# Substitutions in an antibody Fv modelled against a poppy lipid-transfer protein

The target is a non-specific lipid-transfer protein from the poppy subfamily, Papaveroideae. The site is a mostly helical surface that mixes polar, acidic and hydrophobic side chains.

Target sequence: MAAPPSCNTVLNDLSPCLSYLSDKDPINLSTSCCHGIKELDKVVLEKKDRVTVCECIKSVLPEIGTIDNSRVQILLTKCGTKHKFLPRISSNMNCTK

Starting Fv: VH: QVQLVQSGAEVKKPGASVKVSCKASGYTFTYYGTHWVRQAPGQGLEYMGWIDPDNGNTNYAQKFQGRVTMTRDTSISTVYMEVRRLRSDDTAVYYCATHGLTLSVWGQGTLVTVSS VL: DIVMTQSPSSLSASVGDRVTITCRASQNIREKLHWYQHEPGKAPKLLIYAASSLKGGVTSRFSGSGSGTDFTLTISTLQPEDFATYYCLQDLYNTYTFGGGTKVDIK

Modelled complex:
Amino acid sequence: MAAPPSCNTVLNDLSPCLSYLSDKDPINLSTSCCHGIKELDKVVLEKKDRVTVCECIKSVLPEIGTIDNSRVQILLTKCGTKHKFLPRISSNMNCTK
Amino acid sequence: QVQLVQSGAEVKKPGASVKVSCKASGYTFTYYGTHWVRQAPGQGLEYMGWIDPDNGNTNYAQKFQGRVTMTRDTSISTVYMEVRRLRSDDTAVYYCATHGLTLSVWGQGTLVTVSS
Amino acid sequence: DIVMTQSPSSLSASVGDRVTITCRASQNIREKLHWYQHEPGKAPKLLIYAASSLKGGVTSRFSGSGSGTDFTLTISTLQPEDFATYYCLQDLYNTYTFGGGTKVDIK
């Protein structure tokens, strides 16, 4: 089945990473965070999947609070993923670009 | 802004059914599963199951298999949860929940009282 | 089936106390453990997600720790508004189980 991932799946996978991204935790990434990032990397295959991930993150920003975008940019590299599926995060980001 | 608004309290007799609605707003309804949790008087929170509003697929906790049905109407962003063959121990406040990191947005709760 | 064992079931404490509540999972759930506050007459409120991440808008008096099977919620300096029942929830692989709850009462 080639359907995009659900936001429940996206956010369930990303939730262990959010303390790292929020500036409120130690700088070390958890193994659960990288596990979740790698699982998402496997299902984000096309632009529509990246758009879905982006929209999922955008929709939950009020719950997360402050996000450190420098950490967003390096997270994928630190976890060793093949795709750059996390955008720069802001409340007015355009997920179709 | 993300909001879940549930239908009002119900009083039912044993053997009847109850259908509780949960109307979503402030988010894309099909992005998130809608979950149901109940709390009987003097008891803890009890997970019941969830529905994927995009495709209508459901997953029910074992205790509720065969007695609970969840459906949705995407045109009005609403989920329905029905409990059949009610017993007095089904008296509880029923909550829908959704969105975000886990069950982060909750409805106001619906009291269902089952009494003869 | 993942069983969540929460302890204590109740405790009495005074304003200003440090309160610690624990949950134990019957199997490794990594960091898929979340903490809720529940007051009678209100919907449950998410405090901590993914074991240790504070939900936006929640006071920093709440903190969470643990991974695998053993998890702790700590209230650093108990306030009058913190007298409530607290629940853990696990959501490993989109299965969901609440702990039995911990009622925090005024001493």

Structures and outcomes alike are computed: a model's assessment of the interface, rather than an experiment, decides each result.

Binder residues carry the prefix VH or VL, and unprefixed residues are the target's. Numbering is sequential along each chain, without an antibody scheme. Each mutant is made from and compared with the working design, the best so far, and its substitutions are dropped unless stated otherwise.

## VH S104Y

VH S104, in CDR-H3, hydrogen-bonds to E63. With tyrosine here, predicted binding is reduced. The mutant cannot be placed reliably, but the ring is plausibly too large to position its hydroxyl as serine does.

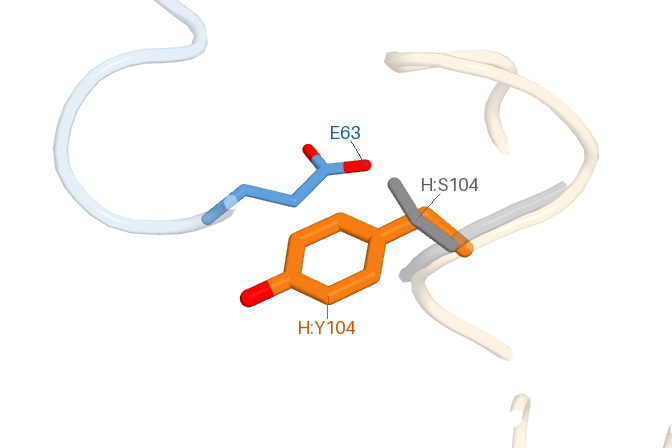
VH S104Y beside E63, with the old side chain gray, the new one orange and target residues blue. The close-ups each come from a single predicted structure, whose polar contacts are dashed; the text counts only contacts that most of the models share.

## VH H99D + VH L101V + VL A50E

VH H99 hydrogen-bonds to E63, VH L101 lies against E63 and I64, and VL A50 meets S15. The combination gives a predicted loss, with no dependable pose. Added negative charge near E63 or a shorter hydrophobic side chain could be responsible.

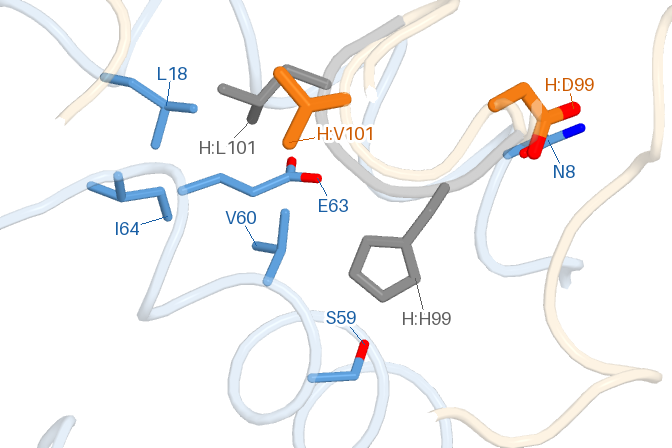
VH L101V and VH H99D laid onto the earlier pose, near N8, V60, E63 and I64.

## VH G33N

VH G33, in CDR-H1, only grazes N8. Asparagine is predicted to boost binding and enters the working design. It rests against N8 and hydrogen-bonds to it, suggesting that a small amide fills unused space with a suitable polar partner.

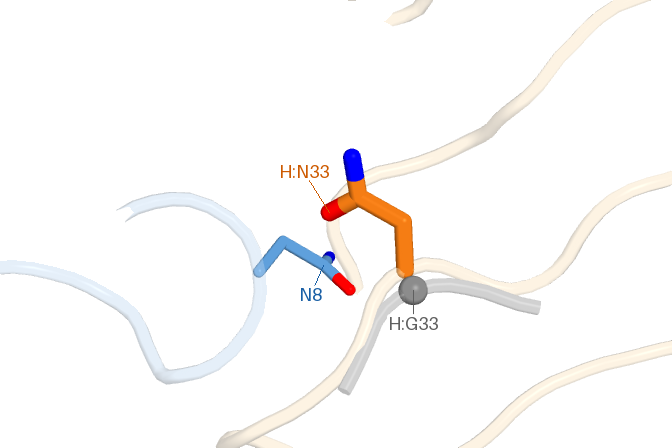
VH G33N beside N8.

## VH G100R

VH G100, in CDR-H3, makes marginal contact with L11, V60 and E63. Predicted affinity falls with arginine. The pose is uncertain, though a long side chain probably needs more room than this position offers.

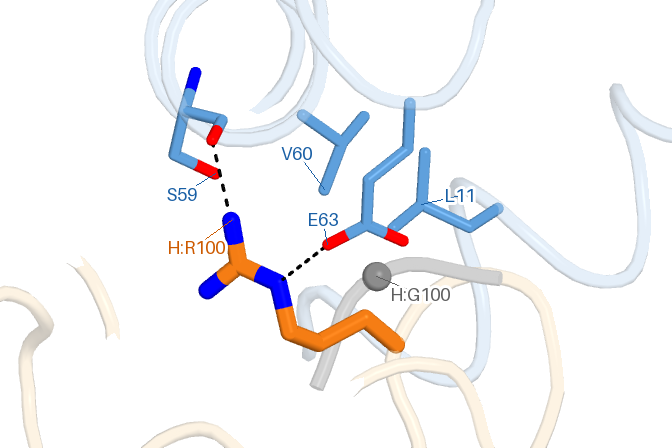
VH G100R with L11, S59, V60 and E63.

## VH Y32F + VL G56E

VH Y32 contacts C7 and L11 and hydrogen-bonds to S59, while VL G56 bonds backbone to backbone with E63. Predicted binding is improved, and both substitutions are kept. VH F32 sits against C7, L11 and S59, so the hydroxyl appears dispensable. VL E56 retains the backbone bond and adds packing against E63 and G65. Either change could account for the gain.

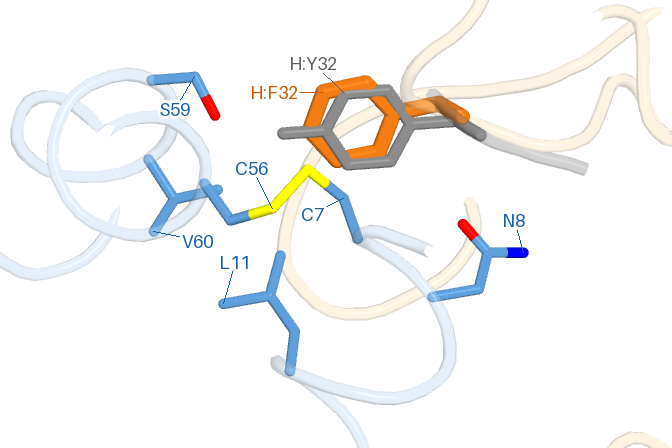
VH Y32F among target residues including C7, L11 and S59.

## VH H99E

Glutamate replaces the CDR-H3 histidine that hydrogen-bonds to E63. The predicted loss is large, and no reliable pose emerges. In the existing arrangement, glutamate probably turns a hydrogen bond into repulsion between carboxylates.

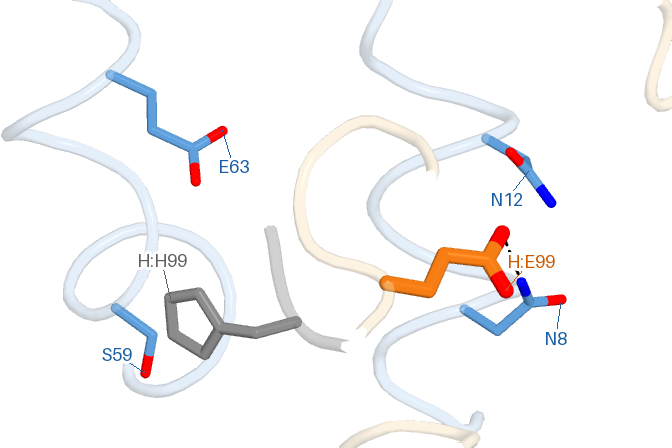
VH H99E with N8, N12, S59 and E63.

## VL E56Y

VL E56, in CDR-L2, contacts G65 and E63 and shares a backbone bond with the latter. Tyrosine leaves predicted binding essentially unchanged, so glutamate stays. The ring also reaches I64, and VH H99 gains contact with S59, without evident benefit. The preserved backbone bond may matter more than side-chain identity.

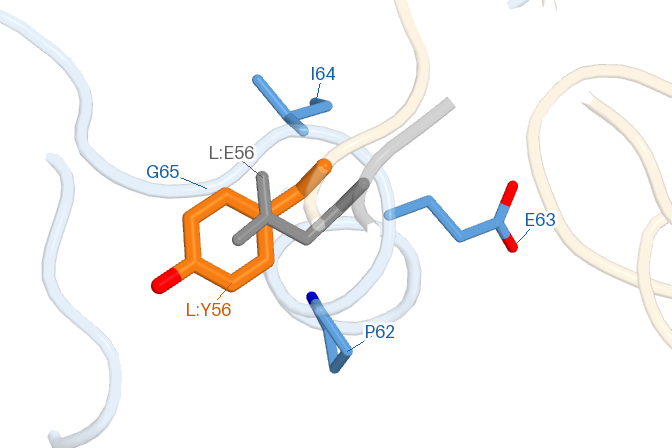
VL E56Y with P62, E63, I64 and G65.

## VH H99E + VL K55Y

Both original residues engage E63, VH H99 by a hydrogen bond and VL K55 by packing. Predicted affinity falls sharply, and the pose is unresolved. Adding an acid while removing a lysine may leave the surroundings of E63 too negative.

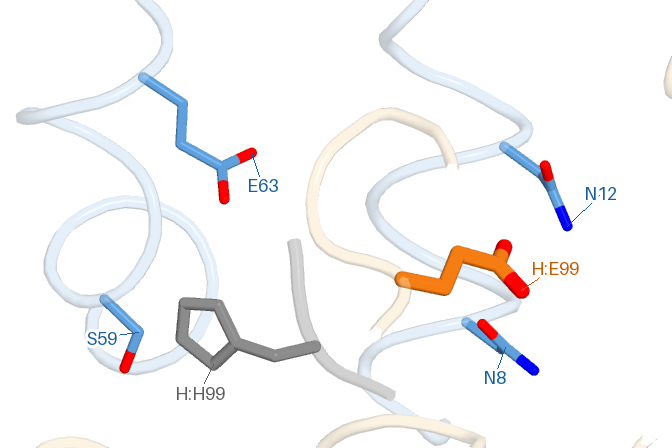
VH H99E in the double mutant, with N8, N12, S59 and E63.

## VL S52D

VL S52, in CDR-L2, has no consistent contact with the target. The predicted effect of aspartate is neutral, and serine stays. The new side chain merely brushes S19 and is probably too peripheral to matter.

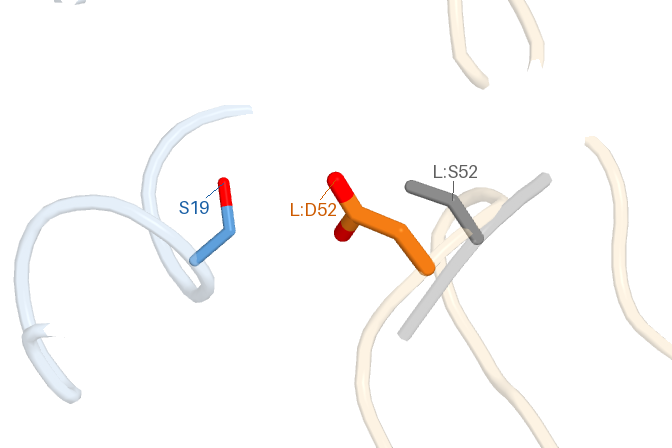
VL S52D beside S19.

## VH H99E + VL E31A

VH H99 bonds to E63, and VL E31 rests on P16. The pair is predicted to diminish binding greatly and yields no trustworthy pose. Removing an acid from CDR-L1 apparently does not offset placing one near E63.

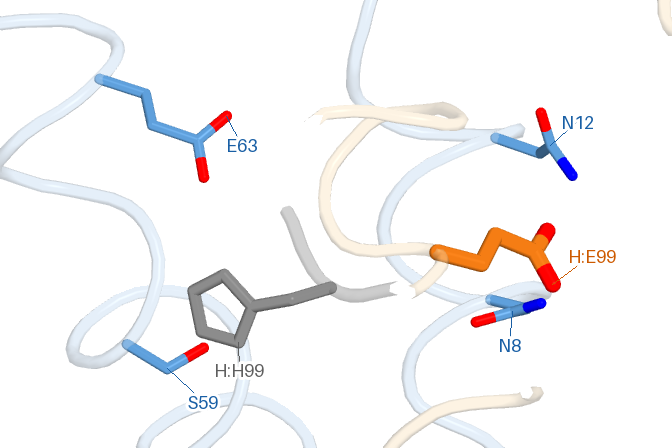
VH H99E laid onto the earlier pose, with N8, N12, S59 and E63.

## VH Y31R + VH H99E + VL K32R

VH Y31 lies against C7, VH H99 bonds to E63, and VL K32 hydrogen-bonds to S15 and the N12 backbone. Predicted affinity rises sharply, and this mutant becomes the working design.

The Fv shifts on the target. VH R31 now meets the acidic E55, and VH E99 hydrogen-bonds to the N8 backbone instead of E63. VL R32 keeps the S15 bond, lies along N12 and bonds to the L11 backbone. VL R30 gains a bond to the N12 backbone, and the VL D91 backbone bonds to N8 and N12. Meanwhile, VH F32 leaves L11 and VL A50 leaves S15.

The arginines, with their reach and hydrogen-bond donors, may support a pose in which VH E99 has a partner away from E63. That would explain why the same glutamate fared poorly before, but no single substitution can be credited.

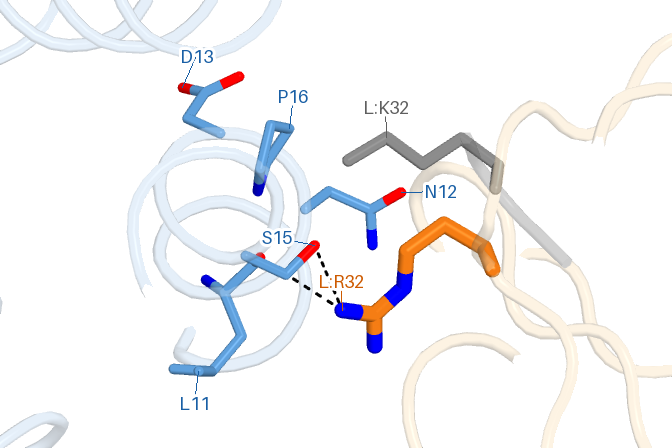
VL K32R with L11, N12, D13, S15 and P16.

## VH G100R + VL E31A + VL S53G

VH G100 lightly touches L11 and V60, VL E31 bonds to S15 and contacts P16, and VL S53 has no stable partner. The predicted effect is negative. VH R100 forms a salt bridge with E63, bonds to the S59 backbone and meets V60, while VL A31 keeps only P16. The pose moves, and VL R30, VL R32 and VL D91 lose their respective bonds to N12, L11 and N8. These losses may outweigh the gains, which include bonds from VL R32 to N12.

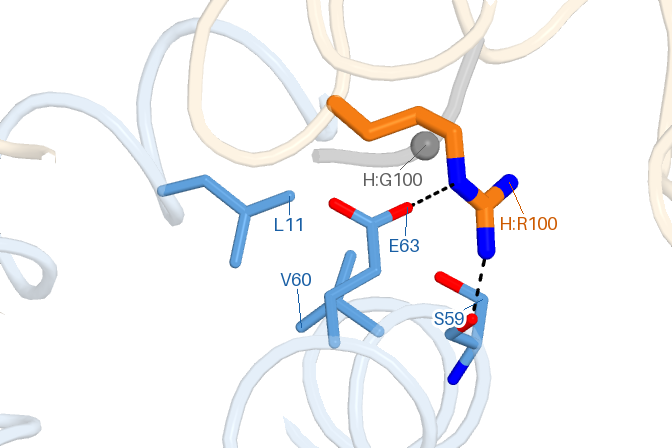
VH G100R in the triple mutant, with L11, S59, V60 and E63.

## VH G100R + VL K55Y

VH G100 sits at the edge of L11 and V60, and VL K55 lies against E63. Predicted binding is reduced. VH R100 engages S59, V60 and E63, and VL Y55 hydrogen-bonds to E63. However, the Fv shifts and CDR-L1 gives up bonds to L11, N12 and S15, apparently a poor exchange.

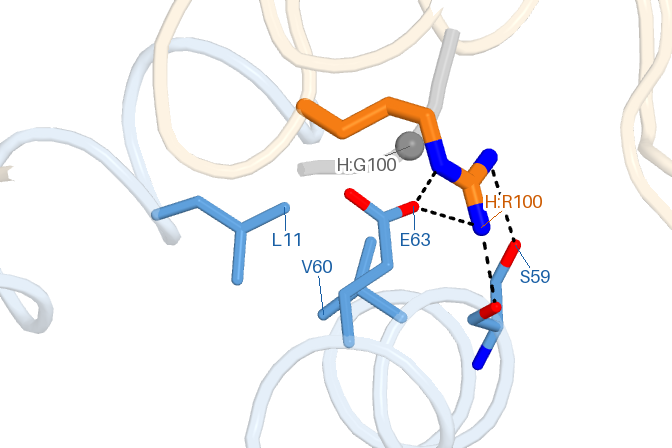
VH G100R in the double mutant, with L11, S59, V60 and E63.

## VH G100R + VL S52D + VL Y96F

VH G100 skims L11 and V60, VL S52 has no lasting contact, and VL Y96 hydrogen-bonds to N8. The result is a predicted loss. VH R100 again pairs with E63 in a shifted pose, VL D52 grazes S19, and VL F96, lacking the hydroxyl, lets go of N8. VH R31 also loses E55, VH L101 loses V60, and VL R30 loses its N12 bond. Both the displacement and the missing hydroxyl may contribute.

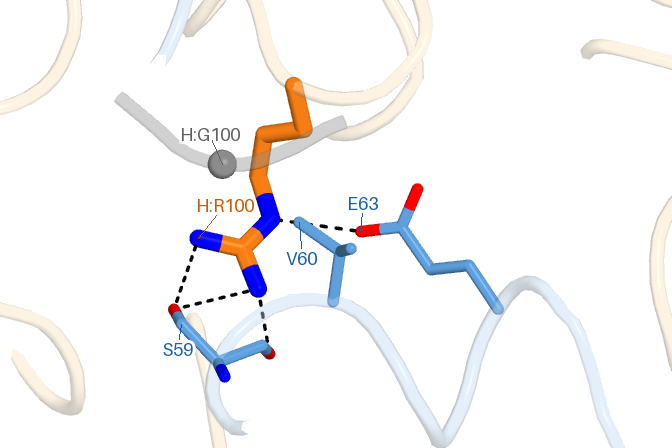
VH G100R with S59, V60 and E63.

## VH G100R + VL E31A

VH G100 borders L11 and V60, while VL E31 engages S15 and P16. Predicted affinity falls steeply. The salt bridge from VH R100 to E63 recurs, but VL A31 scarcely reaches P16 and S32. The shifted pose also costs CDR-L1 bonds to the L11 and N12 backbones, a likely source of the loss. The contacts do not clearly explain why the version including VL S53G suffers less.

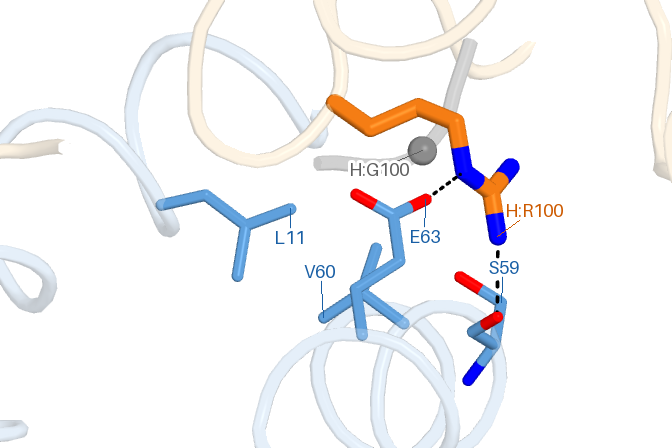
VH G100R near L11, S59, V60 and E63.

## VL S53G + VL D91N

VL S53 makes no persistent contact, whereas the VL D91 backbone hydrogen-bonds to N8 and N12. Together the substitutions are predicted to diminish binding. VL G53 brushes S19, and VL N91 bonds only to N12. The Fv moves, gaining CDR-H1 packing on C7, N8 and L11 but losing the E55 contact and CDR-L1 bonds to N12 and S15. The aspartate may help maintain the pose, although its effect is not isolated.

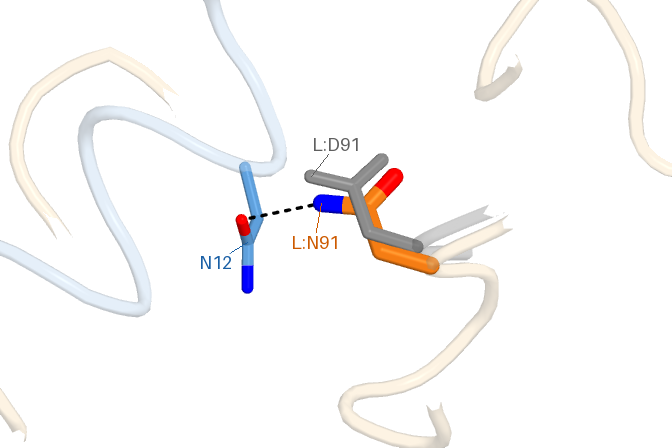
VL D91N beside N12, with the old binder laid onto the new pose.

## VL L92K

VL L92, in CDR-L3, has only slight contact with N12. The predicted effect of lysine is strongly negative. VL K92 finds no steady partner, the pose shifts, and CDR-L1 loses bonds to L11, N12 and S15. The leucine may therefore act indirectly, supporting the neighbouring loop in a way that a flexible, charged side chain cannot.

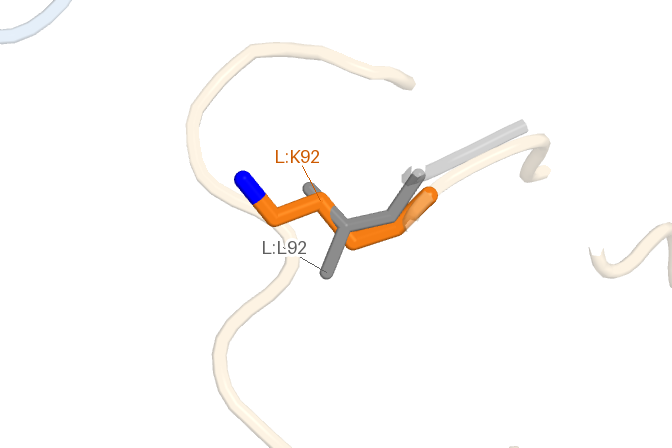
VL L92K, with the old binder laid onto the new pose and no target residue near enough to draw.

## VL S52D + VL K55Y

VL S52 lacks a regular partner, and VL K55 rests against E63. Predicted binding is greatly reduced. VL D52 remains unengaged and VL Y55 still contacts E63, but VL Y49 loses I64, VL E56 its backbone bond to E63, and VL R32 its bond to L11. Since VL S52D was neutral in an earlier design, the bulky ring is the likelier cause.

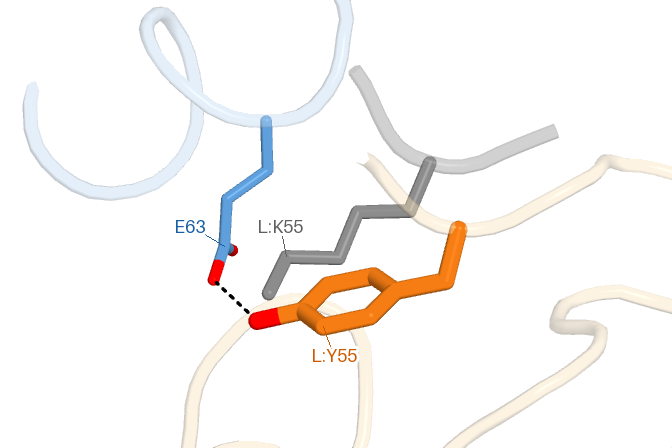
VL K55Y beside E63.

## The final design and what the target favors

The best design carries VH Y31R + VH Y32F + VH G33N + VH H99E + VL K32R + VL G56E. Its interface is modelled with confidence, and its predicted binding is greatly improved over the start.

Final Fv: VH: QVQLVQSGAEVKKPGASVKVSCKASGYTFTRFNTHWVRQAPGQGLEYMGWIDPDNGNTNYAQKFQGRVTMTRDTSISTVYMEVRRLRSDDTAVYYCATEGLTLSVWGQGTLVTVSS VL: DIVMTQSPSSLSASVGDRVTITCRASQNIRERLHWYQHEPGKAPKLLIYAASSLKEGVTSRFSGSGSGTDFTLTISTLQPEDFATYYCLQDLYNTYTFGGGTKVDIK

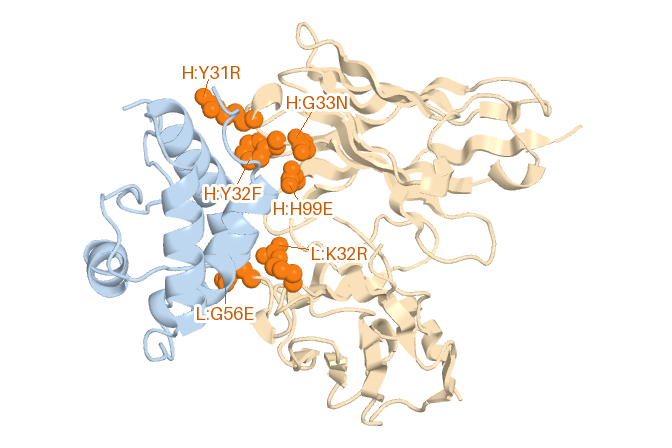
The final complex, with the target pale blue, the binder pale orange and side chains that differ from the start as orange spheres.

The predictions favor hydrogen-bonding partners along the target helix from N8 to S15. These come from long, charged side chains at VL R30, VL E31 and VL R32, together with VL D91, VL Y93, VL N94 and VL Y96. A small amide at VH 33 is also favored over glycine.

Across the site, they favor an aromatic VH F32 against C7 and S59, a hydrophobic VH L101 against V60 and I64, and the VL Y49 ring against L18 and I64. E63 is held by the small VH S104, by VL K55 and by the backbone of VL 56, which accepts glutamate or tyrosine. Glutamate at VH 99 is favored only in the combination with VH R31 and VL R32.

The predictions argue against bulk at VH 100 or VH 104, lysine at VL 92 and, less certainly, tyrosine at VL 55. A new contact, even a salt bridge to E63, appears not to be worth displacing the light chain's hydrogen-bond network.